User: What is the target, and where does the binder sit on it?

Reply: The target is a ThuA-like domain-containing protein, possibly a single domain of it. The binder, a nanobody, sits on a site made mostly of loops, with a proline and tryptophan patch, an accessible stretch of backbone, and a pocket of aromatic and polar side chains. All structures and outcomes here are computed, and none has been tested by experiment.

User: Here is the target sequence: MRALILSGAGRYADPWHPFAETSERLAGILRGQGLEVETSEDVDARLAALTEDDPDLLVLNVGDPAHTGEPDPEAEARGREGLLAYLGRGHPLLASHVTSTSLRGIPEWEAILGGVWVRGTTFHPDRGPATILVHPDRDPLVAGLGDFTVVDERYTDLRVDPAVVALASHEHEGREHPLIWARRYGDAKVFYDALGHDAASYDAPTHRRILERAVRWLVS

And the starting nanobody, numbered sequentially rather than by an antibody scheme: ELQLVESGGGLVQAGGSLTVSCAASGRDVSKYDLGWSRQAPGKERELVAVIKKDGGTKYADTVKGRFTISRDNAKNTLYLQMNSLKPEDTAMYYCAAWDPQRNELAYWGQGTQVTVSG

In silico complex, binder last:
């Protein structure tokens, strides 16, 4: 089975994220599950190519093109066509961390992901030690797993589809904030992991275990 | 409203140096991560250098060791010192500000042209 990781660079870079490093950590997890992994920084071209290319798993780890200040509507339209074709064939998607902010030129993105970063509302505290609450009674993917600590950003006030069942979350000012979930877009399996600011996020063994189980589910 | 105005661009010979500046007004920049992007003719806009509100810096590989970003929060001003300039550095240079907790870009500049002749 073959995975394709699209890794933020060029217009998909941003001021904060070391996409090459986090993409390599994700690649290691995927290889540990027996997948062959290709990582590409040619995000627009590889999204557009999905009209014909069928990886067994697509992984998106990309920044928001708005940070460079130059949209490319033609590239975005071709990428949208490719992504929708890939998902329309029932193929699975893993989206990582900041990617919830990043495909704003694709109107379907919020429905695909099951949530979105909302300008003016969504934020995170500064990166640091974070307690992540795992909900093993809500889904077999996290059965037997417990809460853990990670050095990361805690995405807060994401707009999340009410049907989403959080596998993991954090608490901020007395309220639960979903961070990790699994869902479907049509026949396509979709997994979002809001953790992953940098490589330190993947040092937490429980975080890696959740991703290992997610990968097995995504390709099953 | 935060507003950003670039200055200091011009023509310089390969191997030369130039400093571009960005004056901010309307808000205190101390809460923002600040940076420079550039766009050469026919190319996509590229992040060049970032200086975070805590003082940490990040550079594109193409400019590491040659460019230095700095900020003076008391003067609401951002600087990019460019050394060992190459013709490939020819571009419009744009100042930018980001709110890191809100993952939000705010930039207001029209850019300043830097031209490096061979």
């Amino acid at each position: 089975m073959r995975a394709l990781i699209l890794s933020g660079a060029g217009r998909y870079a941003d001021p904060w994220h070391p996409f090459a490093e986090t993409s390599e950590r994700l690649a290691g997890i995927l290889r540990g599950q027996g997948l062959e992994v290709e990582t590409s920084e040619d995000v627009d071209a590889r999204l557009a190519a999905l009209t014909e290319d069928d990886p067994d798993l697509l992984v998106l780890n990309v920044g928001d093109p708005a940070h460079t200040g130059e949209p490319d509507p033609e590239a975005e339209a071709r990428g949208r066509e490719g992504l929708l074709a890939y998902l329309g064939r029932g193929h699975p998607l893993l989206a990582s961390h900041v990617t919830s902010t990043s495909l704003r030129g694709i109107p379907e993105w919020e429905a695909i992901l099951g949530g979105v970063w909302v300008r003016g509302t969504t934020f995170h505290p500064d990166r640091g030690p974070a307690t992540i609450l795992v909900h093993p009674d809500r889904d077999p993917l996290v059965a037997g797993l417990g809460d853990f600590t990670v050095v990361d950003e805690r995405y807060t006030d994401l707009r999340v589809d009410p049907a989403v069942v959080a596998l993991a979350s954090h608490e901020h000012e007395g309220r639960e904030h979903p961070l990790i979930w699994a869902r479907r877009y049509g026949d396509a399996k979709v997994f979002y992991d809001a953790l992953g600011h940098d490589a330190a996020s993947y040092d937490a063994p429980t975080h890696r275990r959740i991703l290992e189980r997610a990968v097995r589910w995504l390709v099953s | 409203e935060l507003q950003l105005v670039e200055s200091g661009g011009g023509l310089v010979q390969a191997g030369g140096s130039l400093t571009v500046s960005c004056a901010a007004s309307g808000r205190d920049v101390s809460k923002y991560d600040l940076g420079w992007s550039r766009q050469a003719p026919g190319k996509e806009r590229e992040l060049v250098a970032v200086i975070k509100k805590d003082g940490g810096t990040k550079y594109a590989d193409t400019v590491k060791g040659r460019f230095t970003i700095s900020r003076d929060n008391a003067k609401n001003t951002l600087y990019l010192q460019m050394n060992s300039l190459k013709p490939e550095d020819t571009a419009m240079y744009y100042c930018a500000a980001w709110d890191p907790q809100r993952n939000e870009l705010a930039y207001w500049g029209q850019g300043t042209q830097v031209t490096v002749s061979g």

What does V50I+L105K do in the first trial?

Reply: It is expected to reduce affinity greatly. Binder V50 in CDR2 rests against target P15, while binder L105 in CDR3 only grazes target H67. With both replaced, the nanobody cannot be placed reliably, and the two effects cannot be separated. The starting sequence remains the working design.

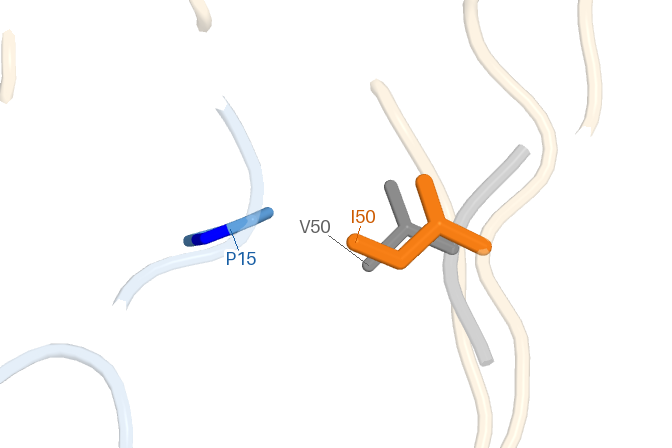
V50I beside target P15, with the old side chain in gray, the new one in orange and the target in blue. Here and below, any dashes link polar atoms that lie close in one sampled model; some don't hold up in repeat predictions, and the text doesn't count them.

User: What about L105S alone?

Reply: Predicted binding is reduced. Trading leucine for a small polar side chain leaves no dependable model of the complex, which the faint contact with target H67 does little to explain.

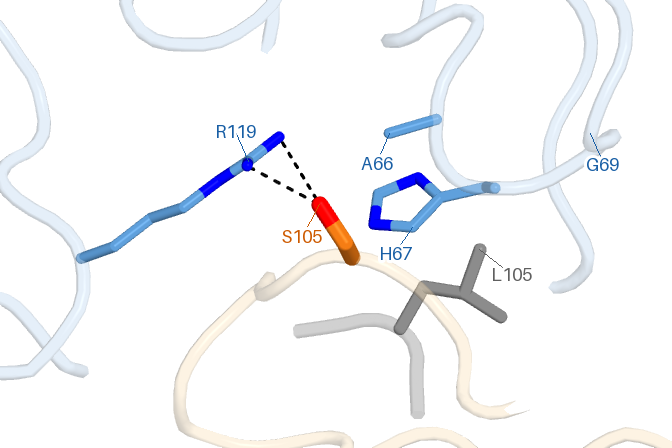
L105S near target A66, H67, G69 and R119.

User: And L105N?

Reply: This is predicted to be strongly deleterious, again with no trustworthy placement. Lysine, serine and asparagine are all polar, so the hydrophobic leucine may help hold CDR3 in shape, though that is an inference. L105 stays.

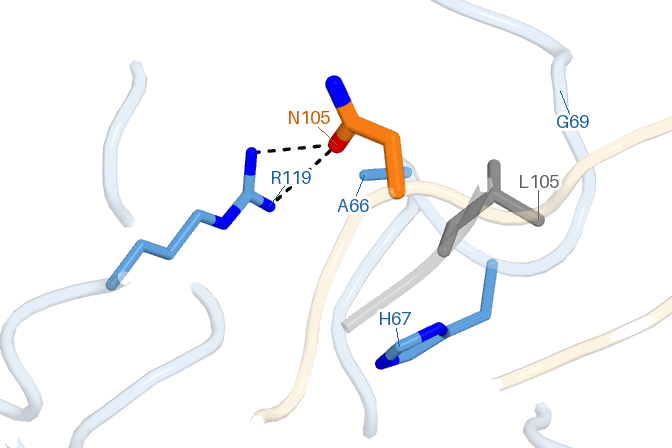
L105N with target A66, H67, G69 and R119.

User: What happens with K53R+N103Y?

Reply: The pair is expected to enhance affinity, and both substitutions enter the working design. In CDR2, K53 has no consistent partner, whereas R53 forms a salt bridge with target D126. In CDR3, N103 simply touches target W117. Y103 settles among target W16, H17, V98, T101, W117, H124 and Y155, and hydrogen bonds to target H17, H97, H124, E153 and Y155.

A ring tipped with a hydroxyl plausibly suits a pocket that is both aromatic and polar, although this trial cannot divide the credit between the substitutions.

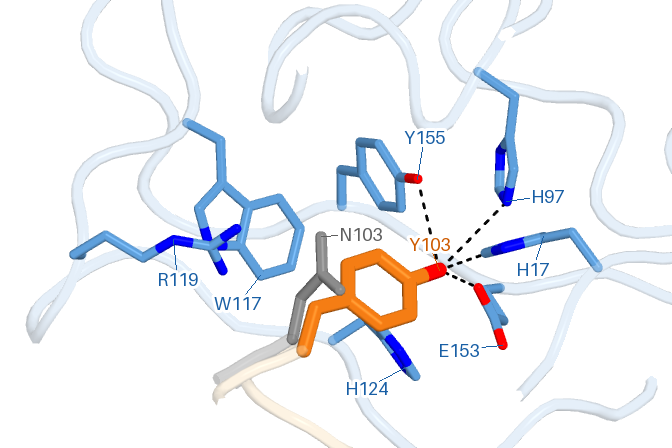
N103Y among target H17, H97, W117, R119, H124, E153 and Y155.

User: How does D33I+E104A fare?

Reply: Predicted binding is sharply reduced, so neither is kept. Binder D33 in CDR1 hydrogen bonds to target W16, and binder E104 in CDR3 lies against target R119 while bonding to the backbone of target G120. Nonpolar side chains cannot make those bonds, and the variant has no reliable bound arrangement. Either loss could be responsible.

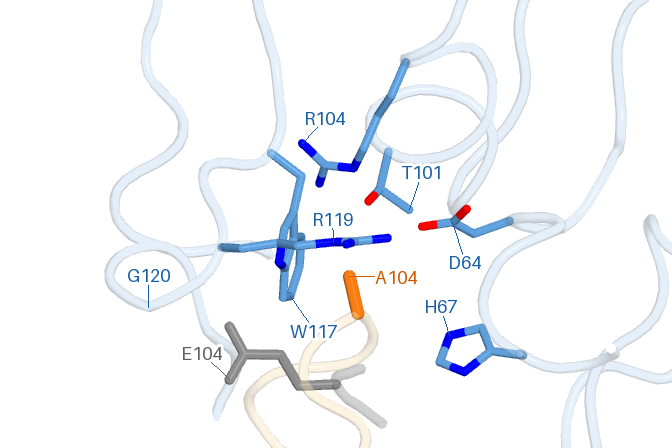
E104A amid target residues including H67, W117, R119 and G120.

User: What does K58W+P100S do?

Reply: It is predicted to be beneficial and is carried forward. In CDR2, K58 hydrogen bonds to the target backbone at D14 and H17, while W58 lays its broad ring against target D14 and P15. In CDR3, S100 preserves the proline's backbone hydrogen bond to target H124 but gives up its contact with target W16.

Elsewhere, binder K52 gains a bond to the backbone of target P15, and binder W98 loses touch with target P15 and H67. Aromatic rings often pair well with proline, which may contribute, but neither substitution is tested alone.

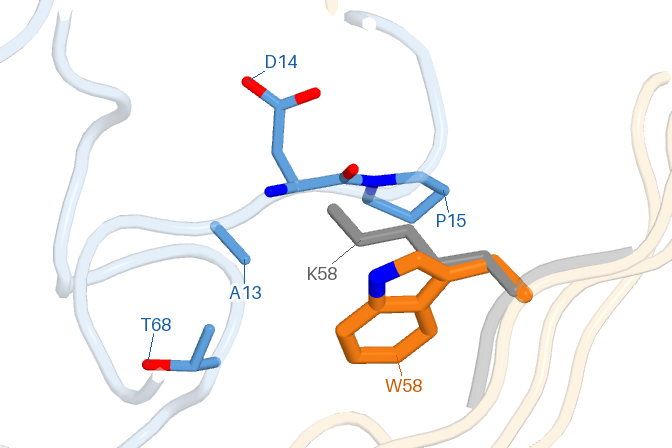
K58W near target A13, D14, P15 and T68, with the old binder laid onto the new pose.

User: And R102Y?

Reply: That is expected to reduce affinity, so the arginine stays. R102 in CDR3 leans on target F123 and hydrogen bonds to the backbone of target T121. Tyrosine contacts target G120, T122 and F123 but lacks that bond. The added surface apparently does not make up for the arginine's polar interaction or charge.

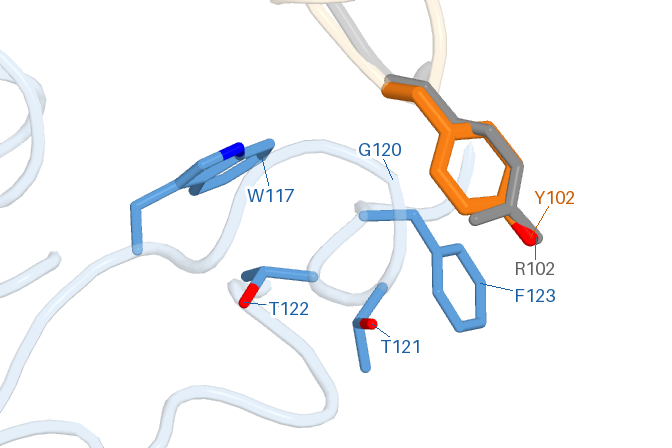
R102Y alongside target W117, G120, T121, T122 and F123.

User: What comes of S100E+R102P+Y103N?

Reply: Predicted binding is greatly reduced, and the set is dropped. Binder E100 and P102 hold no steady contacts, losing the bonds to target H124 and T121. Where Y103 nestles against target W16, H17, H67 and W117, asparagine merely brushes H67.

The nanobody also shifts, so binder R53 and Q101 separate from target D126, and Q101 loses its backbone pairing with target H124. The damage reaches beyond the substituted positions and cannot be assigned to any one of them.

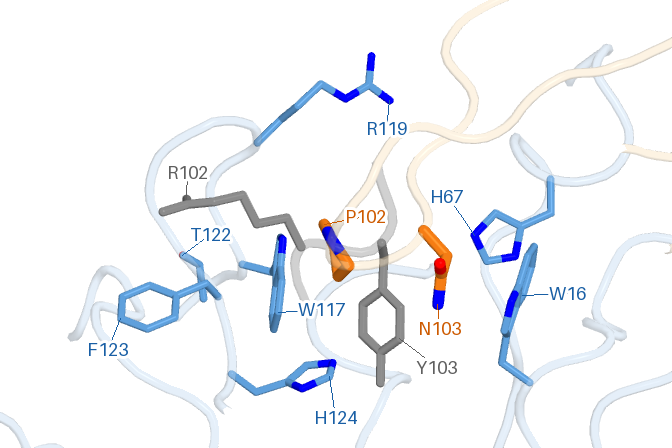
Y103N+R102P with target W16, H67, W117, R119, T122, F123 and H124.

User: What about D33E+Y103L?

Reply: A large drop in affinity is expected, and the working design stays as it is. Glutamate retains the charge of binder D33 but lengthens the side chain that bonds to target W16. Leucine removes the ring and hydroxyl that binder Y103 brings to the pocket. Either could spoil the fit, but the modelled complex is too uncertain to show new contacts.

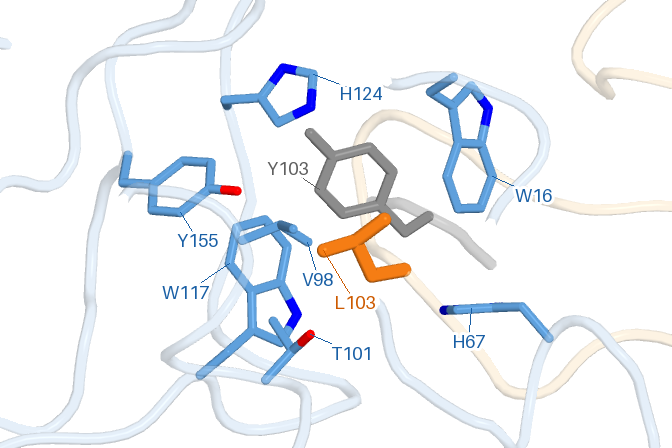
Y103L among target W16, H67, V98, T101, W117, H124 and Y155.

User: How does D28T+K52R+Q101R turn out?

Reply: Predicted binding is improved, and all three join the working design. Position 28 in CDR1 has no lasting target contact before or after. In CDR2, R52 does what lysine does, touching target W16 and bonding to the backbone of target P15.

The visible difference is in CDR3, where R101 keeps the backbone pairing with target H124 and replaces glutamine's hydrogen bond to target D126 with a salt bridge. Binder Y103 also picks up a bond to target Y155. Positive charge beside the aspartate is a reasonable explanation, though the trial does not isolate it.

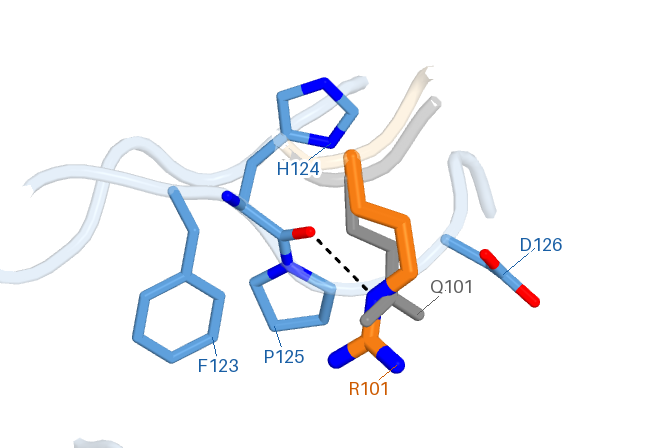
Q101R next to target F123, H124, P125 and D126.

User: And V50L+R101S?

Reply: The combination is predicted to be deleterious and is not kept. Binder L50 meets target P15 just as valine does. Binder S101 retains the backbone pairing with target H124 and adds a bond to that backbone, but the salt bridge to target D126 is gone. The lost charge may matter, as may the larger side chain at 50.

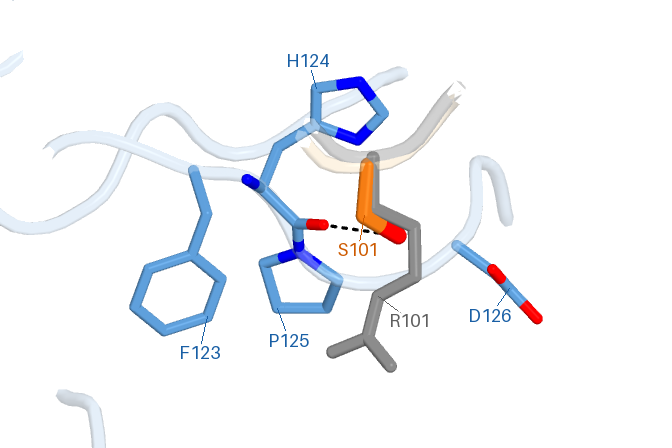
R101S next to target F123, H124, P125 and D126.

User: What does W98G do?

Reply: It is expected to enhance affinity, and G98 is carried forward. W98 in CDR3 touches target W16, while glycine has no regular contact. Around it, binder S100 now reaches target W16 and binder Y103 bonds to target H97. Meanwhile, binder R101 stays against target D126 without the salt bridge, and binder E104 loses its bond to target G120.

These mixed changes do not clearly explain the gain. Removing bulk or adding flexibility may let CDR3 seat itself better.

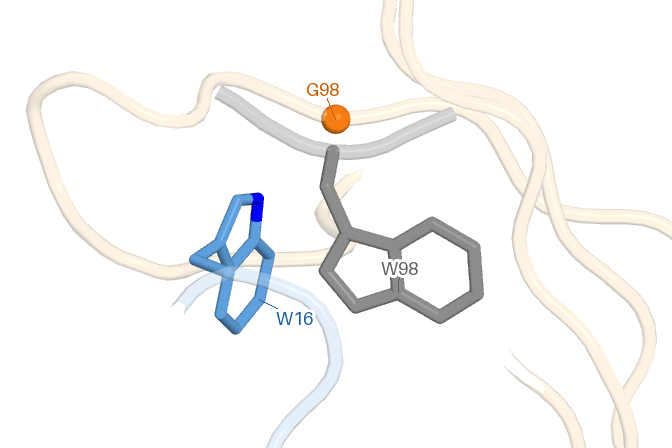
W98G beside target W16.

User: What about S100I+Y103L?

Reply: This is predicted to be highly deleterious, so both are discarded. Binder I100 keeps serine's contact with target W16 and its backbone bond to target H124. Binder L103 still touches target W16 and W117, and makes backbone bonds to target H67 and R119, but it lacks tyrosine's bonds to target H17, H97, E153 and Y155. The binder's framework residue L47 also loses its backbone pairing with target T68. The contacts point toward the missing tyrosine, without clearing I100.

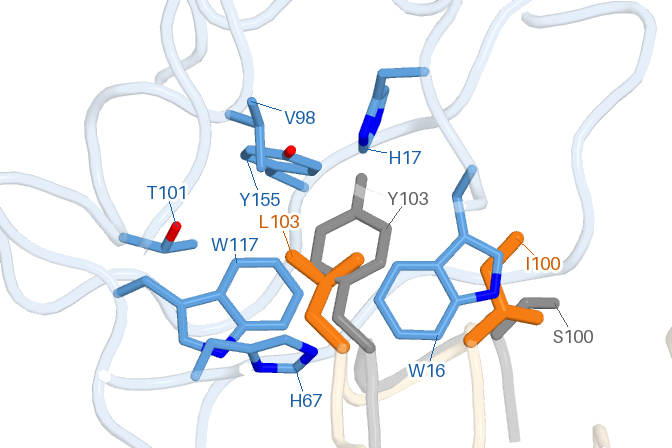
Y103L+S100I among target W16, H17, H67, V98, T101, W117 and Y155.

User: And D33I by itself?

Reply: Predicted binding is much reduced, and D33 is retained. Isoleucine still touches target W16 but cannot hydrogen bond to it, and the backbone link between binder L47 and target T68 disappears. As a lone substitution, this shows that position 33 matters in the predictions. The likely reason is that the tryptophan's ring NH favors a well-placed acceptor, which hydrophobic contact cannot replace.

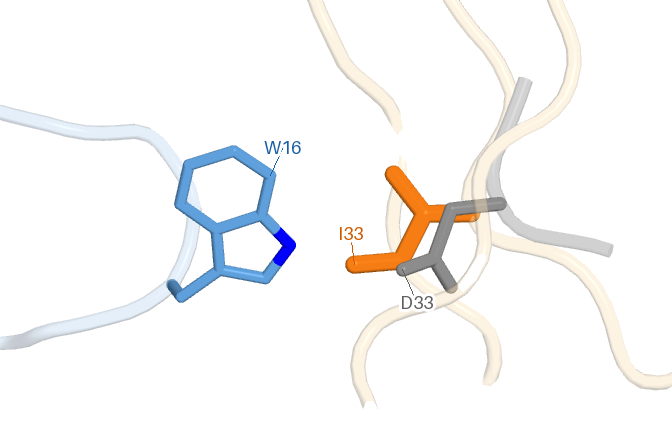
D33I beside target W16.

User: How does V50W+R53Y fare?

Reply: It is expected to reduce affinity substantially and is set aside. Binder W50 remains against target P15, but Y53 only skims target D126, where arginine makes a salt bridge. The binder's framework contacts change too: L47 loses target H67 and T68, and E44 leaves target P71 and lies near the like-charged target D72. Crowding at 50 and lost charge at 53 are both plausible causes.

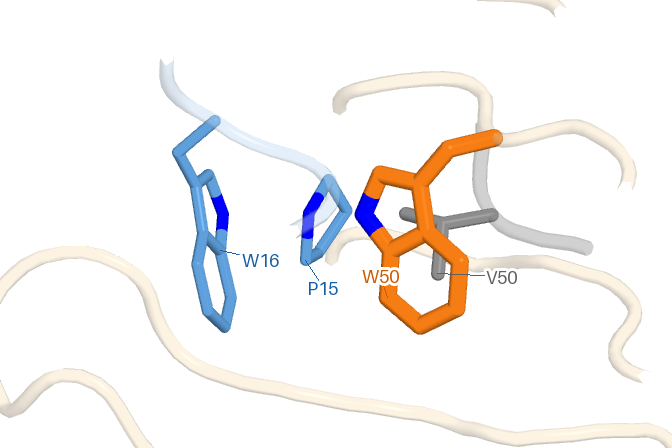
V50W with target P15 and W16.

User: What happens with S100E+Y103D?

Reply: Predicted binding is reduced, leaving the working design unchanged. Binder E100 loses the backbone bond to target H124 and only just reaches that residue and target D126. Binder D103 keeps contact with target W16 but forfeits tyrosine's hydrogen bond network and sits close to target E153. Acidic side chains probably suit this already acidic region poorly, despite some new contacts from binder R101 and R102.

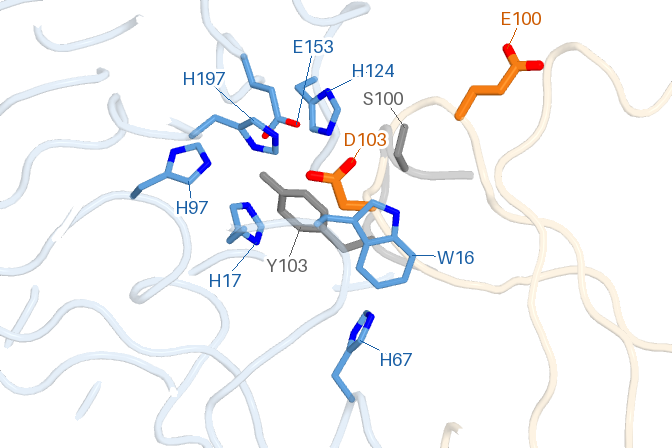
Y103D+S100E amid target W16, H17, H67, H97, H124, E153 and H197.

User: And R101I+R102L?

Reply: The pair is predicted to be deleterious, so both arginines stay. Binder I101 preserves the contact and backbone pairing with target H124 but no longer reaches target D126. Binder L102 lies against target F123, as arginine does. Since most contacts survive, the length or charge of one or both arginines may be what is missed.

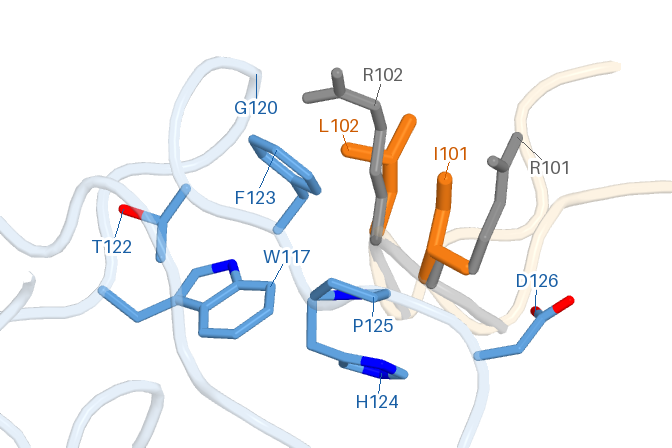
R101I+R102L along target W117, G120, T122, F123, H124, P125 and D126.

User: Which design comes out best overall?

Reply: It is the one carrying D28T+K52R+K53R+K58W+W98G+P100S+Q101R+N103Y. Its predicted binding is greatly improved over the start, and its interface is modelled with confidence.

Its sequence is: ELQLVESGGGLVQAGGSLTVSCAASGRTVSKYDLGWSRQAPGKERELVAVIRRDGGTWYADTVKGRFTISRDNAKNTLYLQMNSLKPEDTAMYYCAAGDSRRYELAYWGQGTQVTVSG

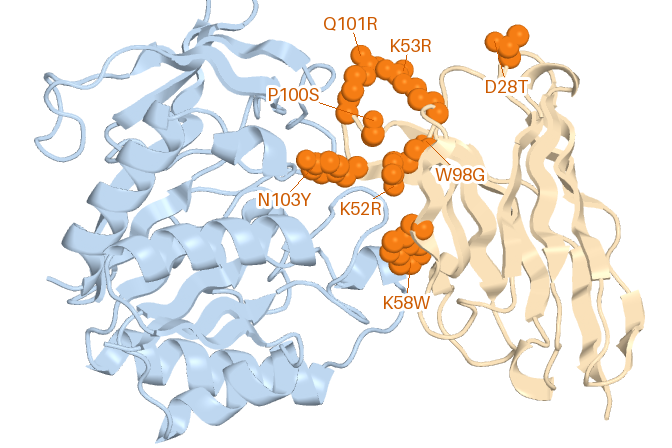
The whole final complex, with the target in pale blue, the binder in pale orange and side chains that differ from the start as orange spheres.

User: So what does this target want from a binder?

Reply: The predictions favor tyrosine at binder position 103, with its ring against target W16 and W117 and hydrogen bonds to target H17, H97, E153 and Y155. Beside it, they favor binder S100 and R101 making backbone bonds to target H124, arginines at 53 and 101 facing target D126, and arginine at 102 over target F123.

Around target P15 and W16, the preferred binder offers aspartate at 33 as a hydrogen bond acceptor, a compact valine at 50, arginine at 52 and tryptophan at 58, while its framework L47 pairs with the backbone of target T68. Glycine at 98 and leucine at 105 are favored despite little direct contact, perhaps through loop shape.

The predictions argue against isoleucine at binder position 33, tyrosine at 102 and polar residues at 105, each on the evidence of single substitutions. From combined substitutions, and so less certainly, they also disfavor extra bulk at 50, losing the positive charge at 53 or 101, acids at 100 or 103, and replacing Y103 with a smaller side chain.